# A nanobody at the surface of a DUF1934 protein

The starting design is a 124-residue nanobody (VHH) that rests all three CDR loops, and part of its framework, against the strands and adjoining loops of a DUF1934 domain-containing protein from Bacillaceae.

Target sequence: MSFVSNASEVKKPIEVKIVTDIRDGHRKETTSVNAKGMYYEKGSKIYLTYTERQEEIGDIRTMVKISEDEVSINRTGAVQMKQSFRKKVQIEGTYISPYGRMDLLTFAHNIEYKQMTQKGRLFLTYDLEVQGQPTGKYALTITFKEEKK

Starting nanobody: EVQLVESGGGVVQPGGSLRLSCAASGFSIGNYELYWYRQAAGIERELIASIVPFIGRLYVDSVKGRFTISRDNSENTMYLQMNSLRAEDTGLYYCTAAAFGDDDSRSGGQPDYWGQGTLVTVSS

All structures and binding outcomes here are computed, not measured. Numbering runs sequentially along each chain and follows no antibody scheme.

In CDR2, binder Phe54 lies against target Ile60, Arg75, Val79 and Met81, while binder Ile55 meets target Tyr95, Leu128 and Val130. CDR1 supplies hydrogen bonds, from Asn31 to target Gln54 and from Glu33 to target Tyr95 and Ser97. CDR3 lays Phe100 along target Ile96, Ser97 and Pro98. Each candidate is compared with the parent sequence, meaning the best design up to that point.

## Side-chain packing by CDR2 and CDR3

The first candidate has tyrosine in place of Ile55 and leucine in place of Pro111, which together produce looser predicted binding than the parent sequence. In the parent, binder Ile55 adds a backbone hydrogen bond with target Tyr138 to its nonpolar contacts, and binder Pro111 touches target Tyr99. The candidate cannot be placed reliably on the target, so crowding by the larger ring is only one possible cause.

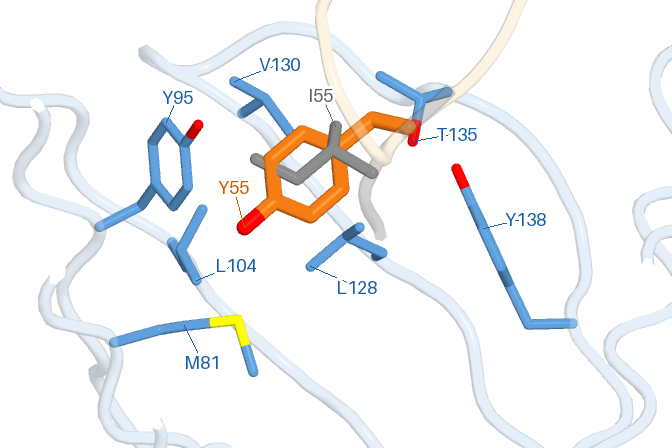
Tyrosine (orange) in place of binder Ile55 (gray), with target residues including Tyr95, Leu128, Val130 and Tyr138 in blue. In every panel, a dashed line is a polar contact in that particular model; the text goes by what most predictions agree on, which may be fewer bonds.

Carrying leucine in place of both Phe100 and Pro111, the modelled complex appears less stable than that of the parent sequence. The original pair covers the target from Ile96 to Tyr99, but where the leucines would lie is uncertain. Losing a flat ring or a backbone constraint could each matter, and the two effects cannot be separated.

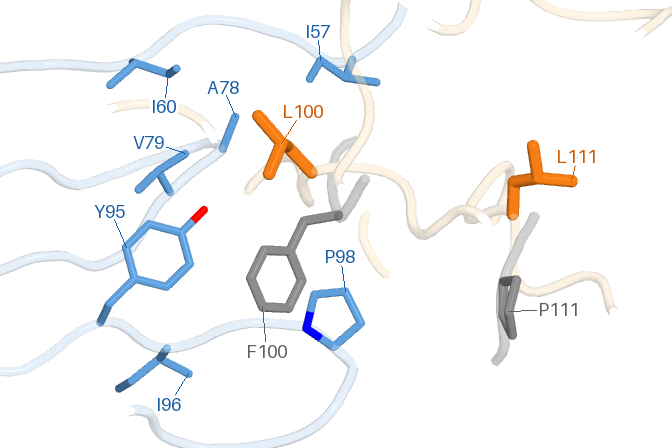
Leucines in place of binder Phe100 and Pro111, shown with target Ile57, Val79, Ile96 and Pro98.

With phenylalanine in place of Asn31 and valine in place of Phe54, predicted affinity decreases. No dependable geometry emerges, leaving only chemical inference: phenylalanine cannot reproduce the amide's hydrogen bond to target Gln54, and valine is probably too short to span the surface between target Ile60 and Met81.

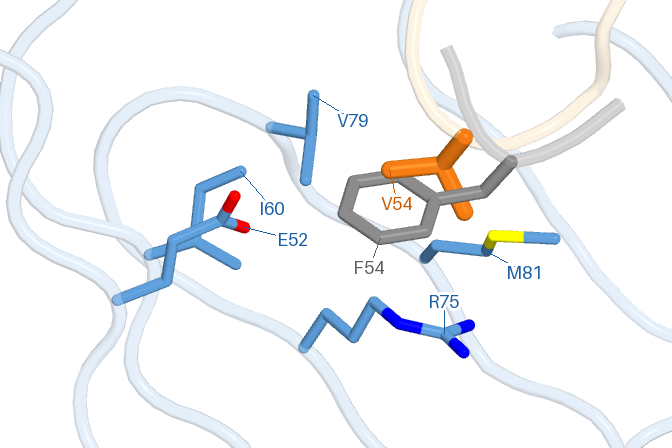
Valine in place of binder Phe54, shown with target Ile60, Arg75, Val79 and Met81.

The computed interaction suffers when valine in place of Phe54 is paired with tryptophan in place of Phe100. These edits shrink the side chain facing target Val79 and Met81 and enlarge the one facing target Pro98. The resulting arrangement is unresolved, so neither edit can be assigned the loss.

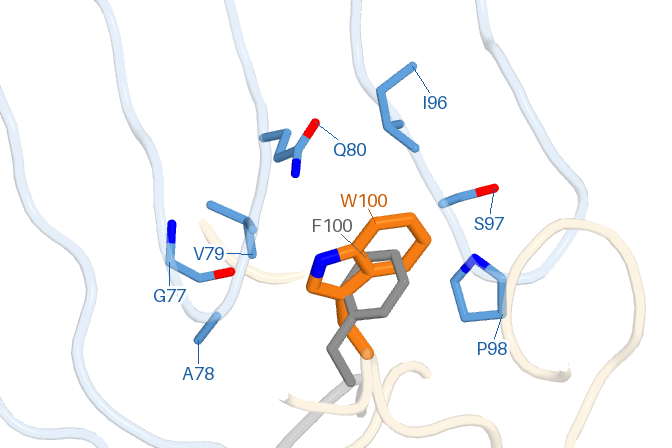
Tryptophan in place of binder Phe100, shown with target Ala78, Gln80, Ile96 and Pro98.

The candidate with only glycine in place of Phe54 is predicted to bind more weakly. Its placement is also uncertain, but the single edit isolates the position. The ring probably shields target Ile60, Val79 and Met81 from water, which glycine cannot do. The starting design remains the parent sequence.

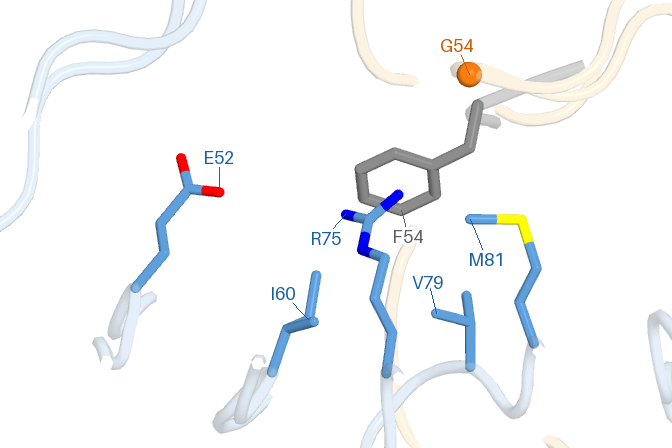
Glycine in place of binder Phe54, shown with target Ile60, Arg75, Val79 and Met81.

## CDR2 on either side of Phe54

For leucine in place of Val52, the prediction is improved binding. Valine contacts target Tyr95; leucine keeps that contact and extends to target Met102, suggesting that its extra carbon fills available nonpolar space. Nearby, binder Pro53 settles against target Val79, although binder Lys64 loses its hydrogen bond to the backbone of target Pro134. Leu52 is carried forward.

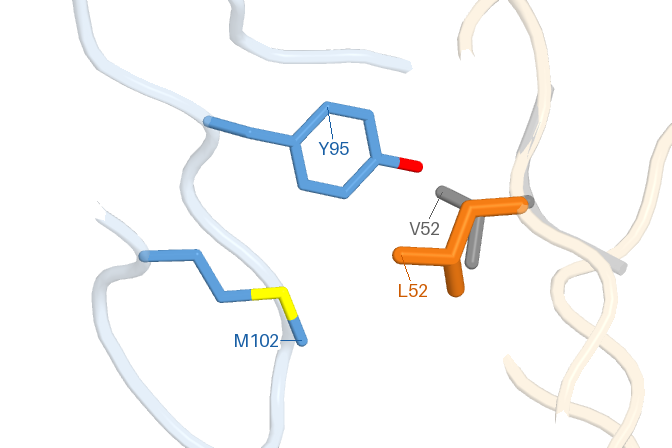
Leucine in place of binder Val52, beside target Tyr95 and Met102.

Proline in place of Arg57, compared with this new parent sequence, produces tighter modelled binding. The arginine holds its positive charge close to target Arg27, whereas proline rests against target Asp24. The backbone hydrogen bond to target Tyr138 also passes from binder Ile55 to Gly56, and binder Tyr35 loses a hydrogen bond to target Ser97. A stiffer, slightly rearranged loop may matter alongside any relief of repulsion. Pro57 joins the parent sequence.

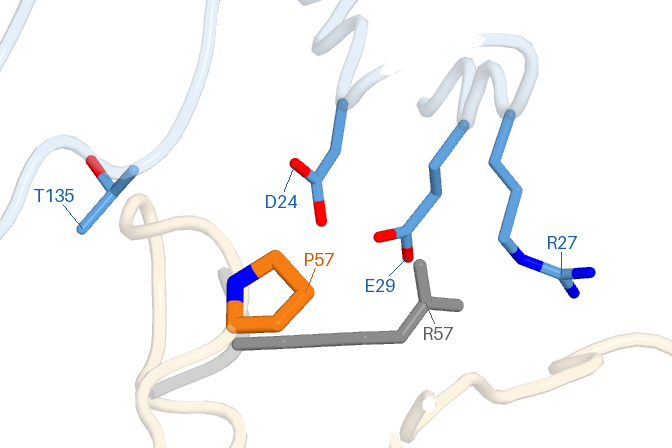
Proline in place of binder Arg57, near target Asp24, Arg27, Glu29 and Thr135.

## CDR1 and the polar margins of the site

Carrying asparagine in place of Glu33, the computed complex appears less stable. Glutamate both lies against and hydrogen-bonds to target Tyr95 and Ser97, while asparagine only grazes target Pro98. The longer, charged side chain seems better suited to reaching those hydroxyl groups. A new backbone hydrogen bond from binder Pro53 to target Tyr95 does not make up the difference.

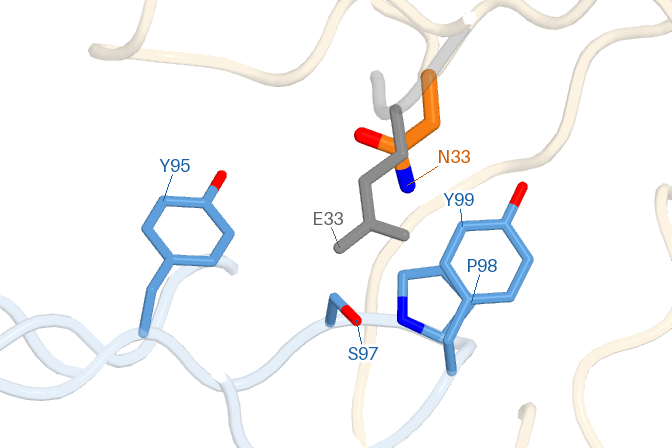
Asparagine in place of binder Glu33, with target Tyr95, Ser97, Pro98 and Tyr99.

As a result of asparagine in place of Asp102, expected affinity decreases. Local contacts do not explain this: the aspartate has no persistent partner in the parent sequence, and asparagine merely brushes target Gly77. The effect may be indirect, since CDR1 loses packing against target Glu56, Ile60 and Tyr95.

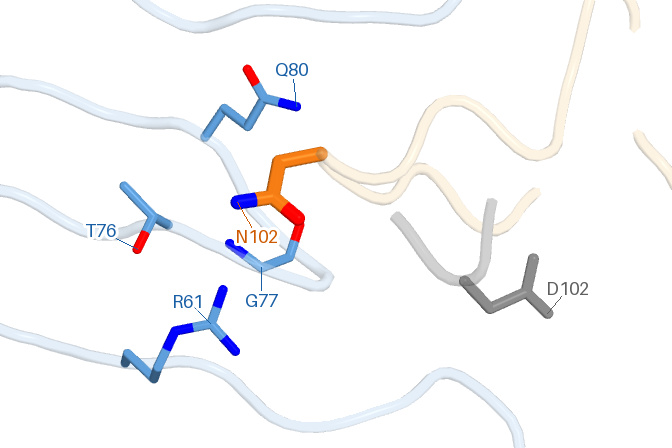
Asparagine in place of binder Asp102, with the old binder laid onto the new pose near target Arg61, Gly77 and Gln80.

With arginine in place of Gly30 and valine in place of Gln110, the modelled interaction benefits. Where glycine makes no lasting contact, arginine forms a salt bridge with target Glu52. Valine gives up glutamine's marginal contact with target Tyr99, and binder Pro111 leaves that residue too. The new charge pair is an appealing explanation, but the edits are not tested apart. Both are retained.

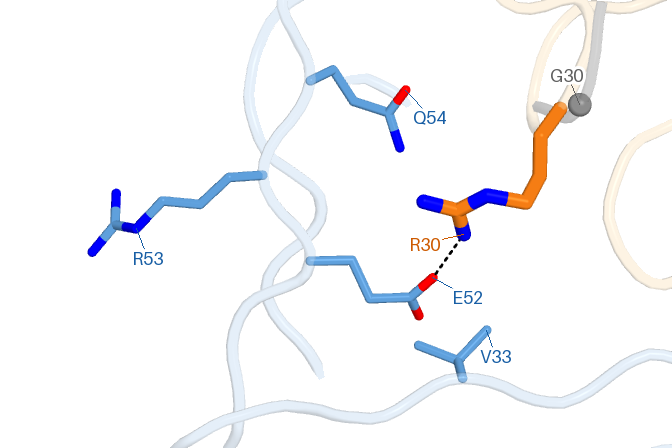
Arginine in place of binder Gly30, near target Val33, Glu52 and Gln54.

All told, the candidate with threonine in place of Pro57 is predicted to bind much more weakly. Proline now only skims target Asp24, Gln133 and Thr135, and threonine scarcely reaches target Arg27. Larger changes occur elsewhere: binder Arg30 loses its salt bridge, and binder Ile55 parts from target Met81 and Thr135 while regaining its backbone bond to target Tyr138. Since threonine is also uncharged, proline's value probably lies in shaping the loop.

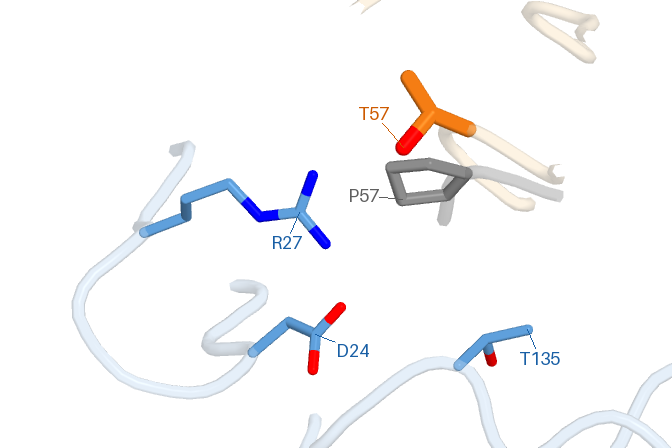
Threonine in place of binder Pro57, with target Asp24, Arg27 and Thr135.

For phenylalanine in place of Tyr32, the calculation gives impaired binding. Either ring lies against target Ile57, so the direct contacts leave the hydroxyl's advantage unexplained. Farther away, target Tyr99 exchanges its packing with binder Ala98 for a hydrogen bond with binder Tyr37.

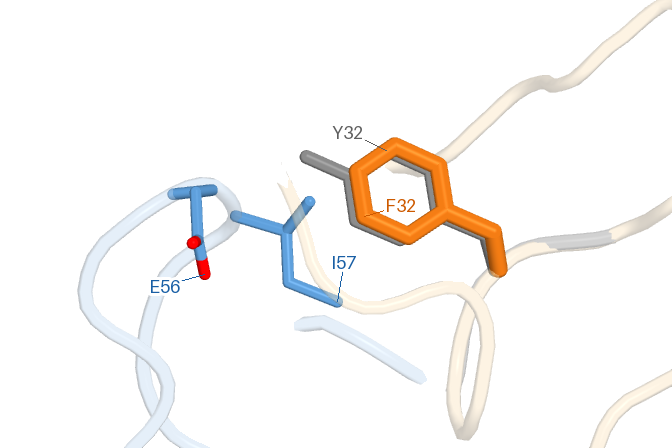
Phenylalanine in place of binder Tyr32, beside target Glu56 and Ile57.

Tryptophan in place of Arg30 produces far looser predicted binding than the parent sequence. The salt bridge to target Glu52 gives way to ring contacts with target Glu29 and Thr31, and CDR3 loses contacts with target Gln80 and Tyr99. A bulky, largely nonpolar indole is plausibly a poor match for this acidic, polar strand surface. The binder keeps Arg30.

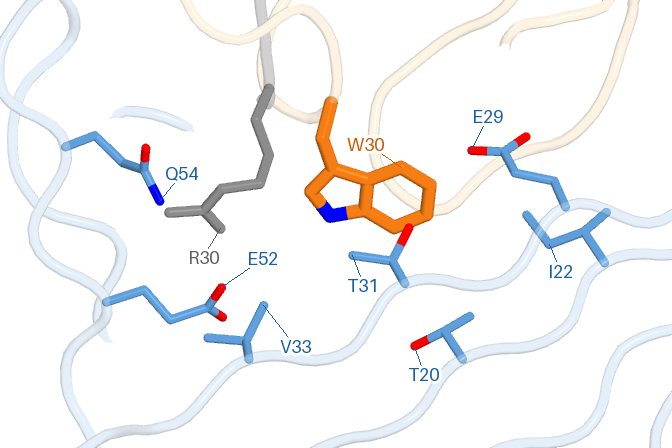
Tryptophan in place of binder Arg30, with target Glu29, Thr31, Val33 and Glu52.

## Aromatic contacts and their neighbours

Carrying tryptophan in place of Phe100 and tyrosine in place of Gly101, the modelled complex appears more stable than that of the parent sequence. Tryptophan preserves contacts with target Ala78, Gln80, Ser97 and Pro98 and hydrogen-bonds to the backbone of target Ile96; unlike a phenyl ring, its indole has an NH to donate. Tyrosine reaches target Glu56 from a position that had no regular partner. Binder Asp112 gains a hydrogen bond to target Tyr99, while binder Arg30 loses its salt bridge.

Both edits are carried forward, with their individual shares unknown. Trp100 also appears in the earlier, unsuccessful pairing with Val54, a reminder that the result for a pair says little about either member.

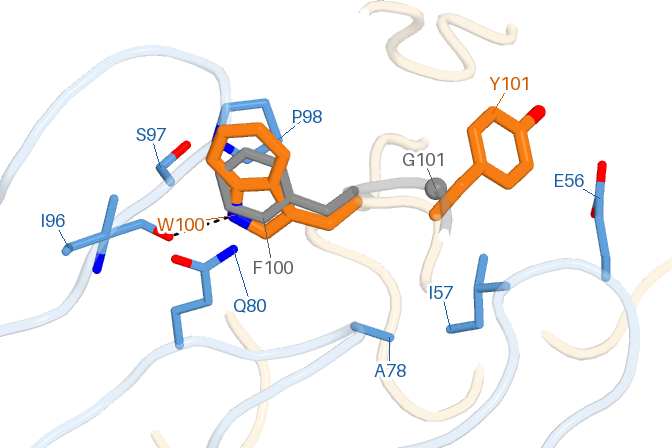
Tryptophan and tyrosine in place of binder Phe100 and Gly101, with target Glu56, Ala78, Gln80, Ile96 and Pro98.

With leucine in place of Tyr35 and serine in place of Leu58, computed affinity falls sharply. In the parent sequence, binder Tyr35 meets target Tyr99, and binder Leu58 covers target Val130, Gln133 and Thr135. The candidate has no trustworthy bound structure, but smaller side chains at both positions would likely weaken separate patches at once.

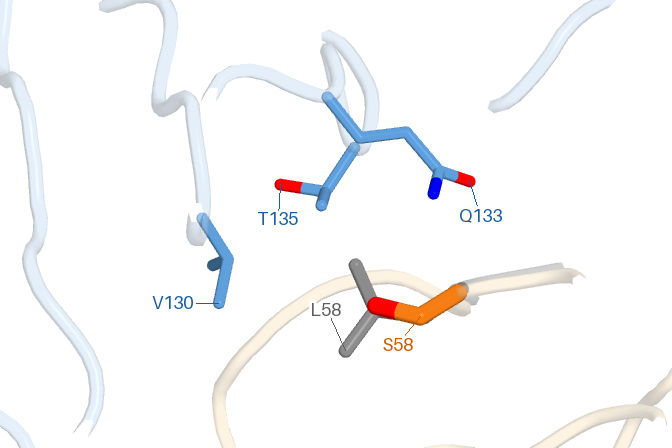
Serine in place of binder Leu58, with the variant laid onto the earlier design's pose beside target Val130, Gln133 and Thr135.

Given leucine in place of Tyr32, the predicted interaction suffers. In the current parent sequence, this tyrosine hydrogen-bonds to target Glu56 as well as touching target Ile57. Leucine keeps only the nonpolar contact, and the bond from binder Asp112 to target Tyr99 also disappears. Together with the phenylalanine result, this suggests that the position needs more than hydrophobic bulk.

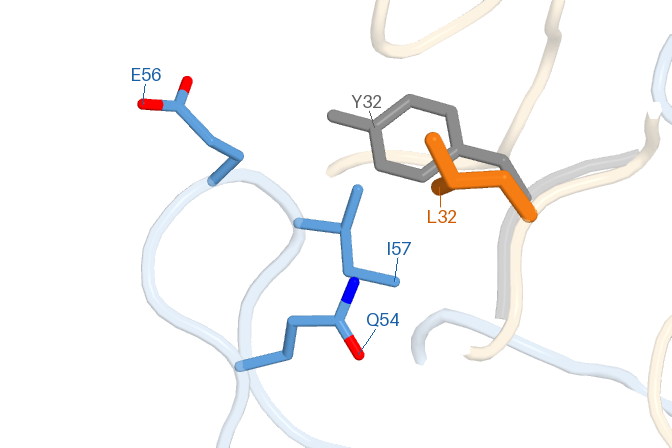
Leucine in place of binder Tyr32, beside target Gln54, Glu56 and Ile57.

The candidate with histidine in place of Phe54 and glutamine in place of Ala98 is expected to bind more weakly. Histidine stays against target Arg75 and Met81 but loses Ile60 and Val79. Glutamine retains alanine's contact with target Tyr99, adds a hydrogen bond to it and reaches target Pro98; binder Arg30 also regains its salt bridge. Poorer coverage by the smaller, more polar ring may outweigh these gains, though glutamine could carry its own cost. Neither edit is kept.

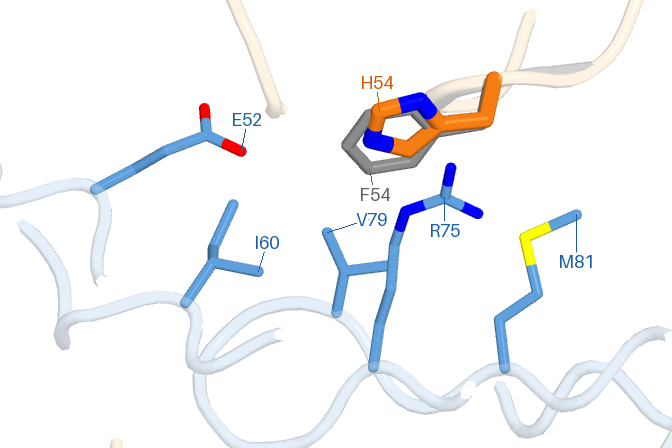
Histidine in place of binder Phe54, with target Ile60, Arg75, Val79 and Met81.

## The interface as a whole

The best design carries Arg30, Leu52, Pro57, Trp100, Tyr101 and Val110, and its predicted binding is far better than that of the starting design.

Final nanobody: EVQLVESGGGVVQPGGSLRLSCAASGFSIRNYELYWYRQAAGIERELIASILPFIGPLYVDSVKGRFTISRDNSENTMYLQMNSLRAEDTGLYYCTAAAWYDDDSRSGGVPDYWGQGTLVTVSS

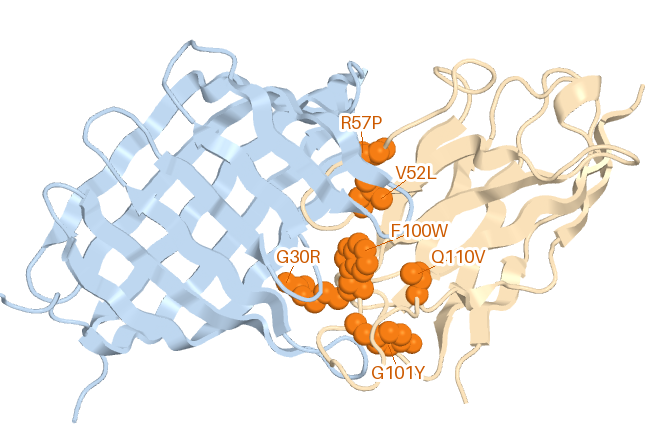
The final complex, with the target pale blue, the binder pale orange and side chains that differ from the start as orange spheres.

The predictions favor a hydrophobic CDR2: Leu52 reaching target Tyr95 and Met102, Phe54 covering target Ile60, Val79 and Met81, and Pro57 apparently holding the loop in shape. Binder Ile55 and Leu58 extend this surface toward target Val130, although each is tested only alongside another edit.

Around that core, they favor polar groups with suitable reach: binder Glu33 for target Tyr95 and Ser97, and binder Tyr32 for target Glu56. Arginine is preferred to tryptophan at binder position 30, even though its salt bridge is absent from the final model. In CDR3 they favor the pair Trp100 and Tyr101, along with Asp102, which in the final complex forms a salt bridge with target Arg61.

The edits to avoid, on this computed evidence, are those that strip the ring from binder Phe54, replace Pro57 with threonine or arginine, remove the hydroxyl of Tyr32, or exchange the carboxylate of Glu33 or Asp102 for the amide of asparagine.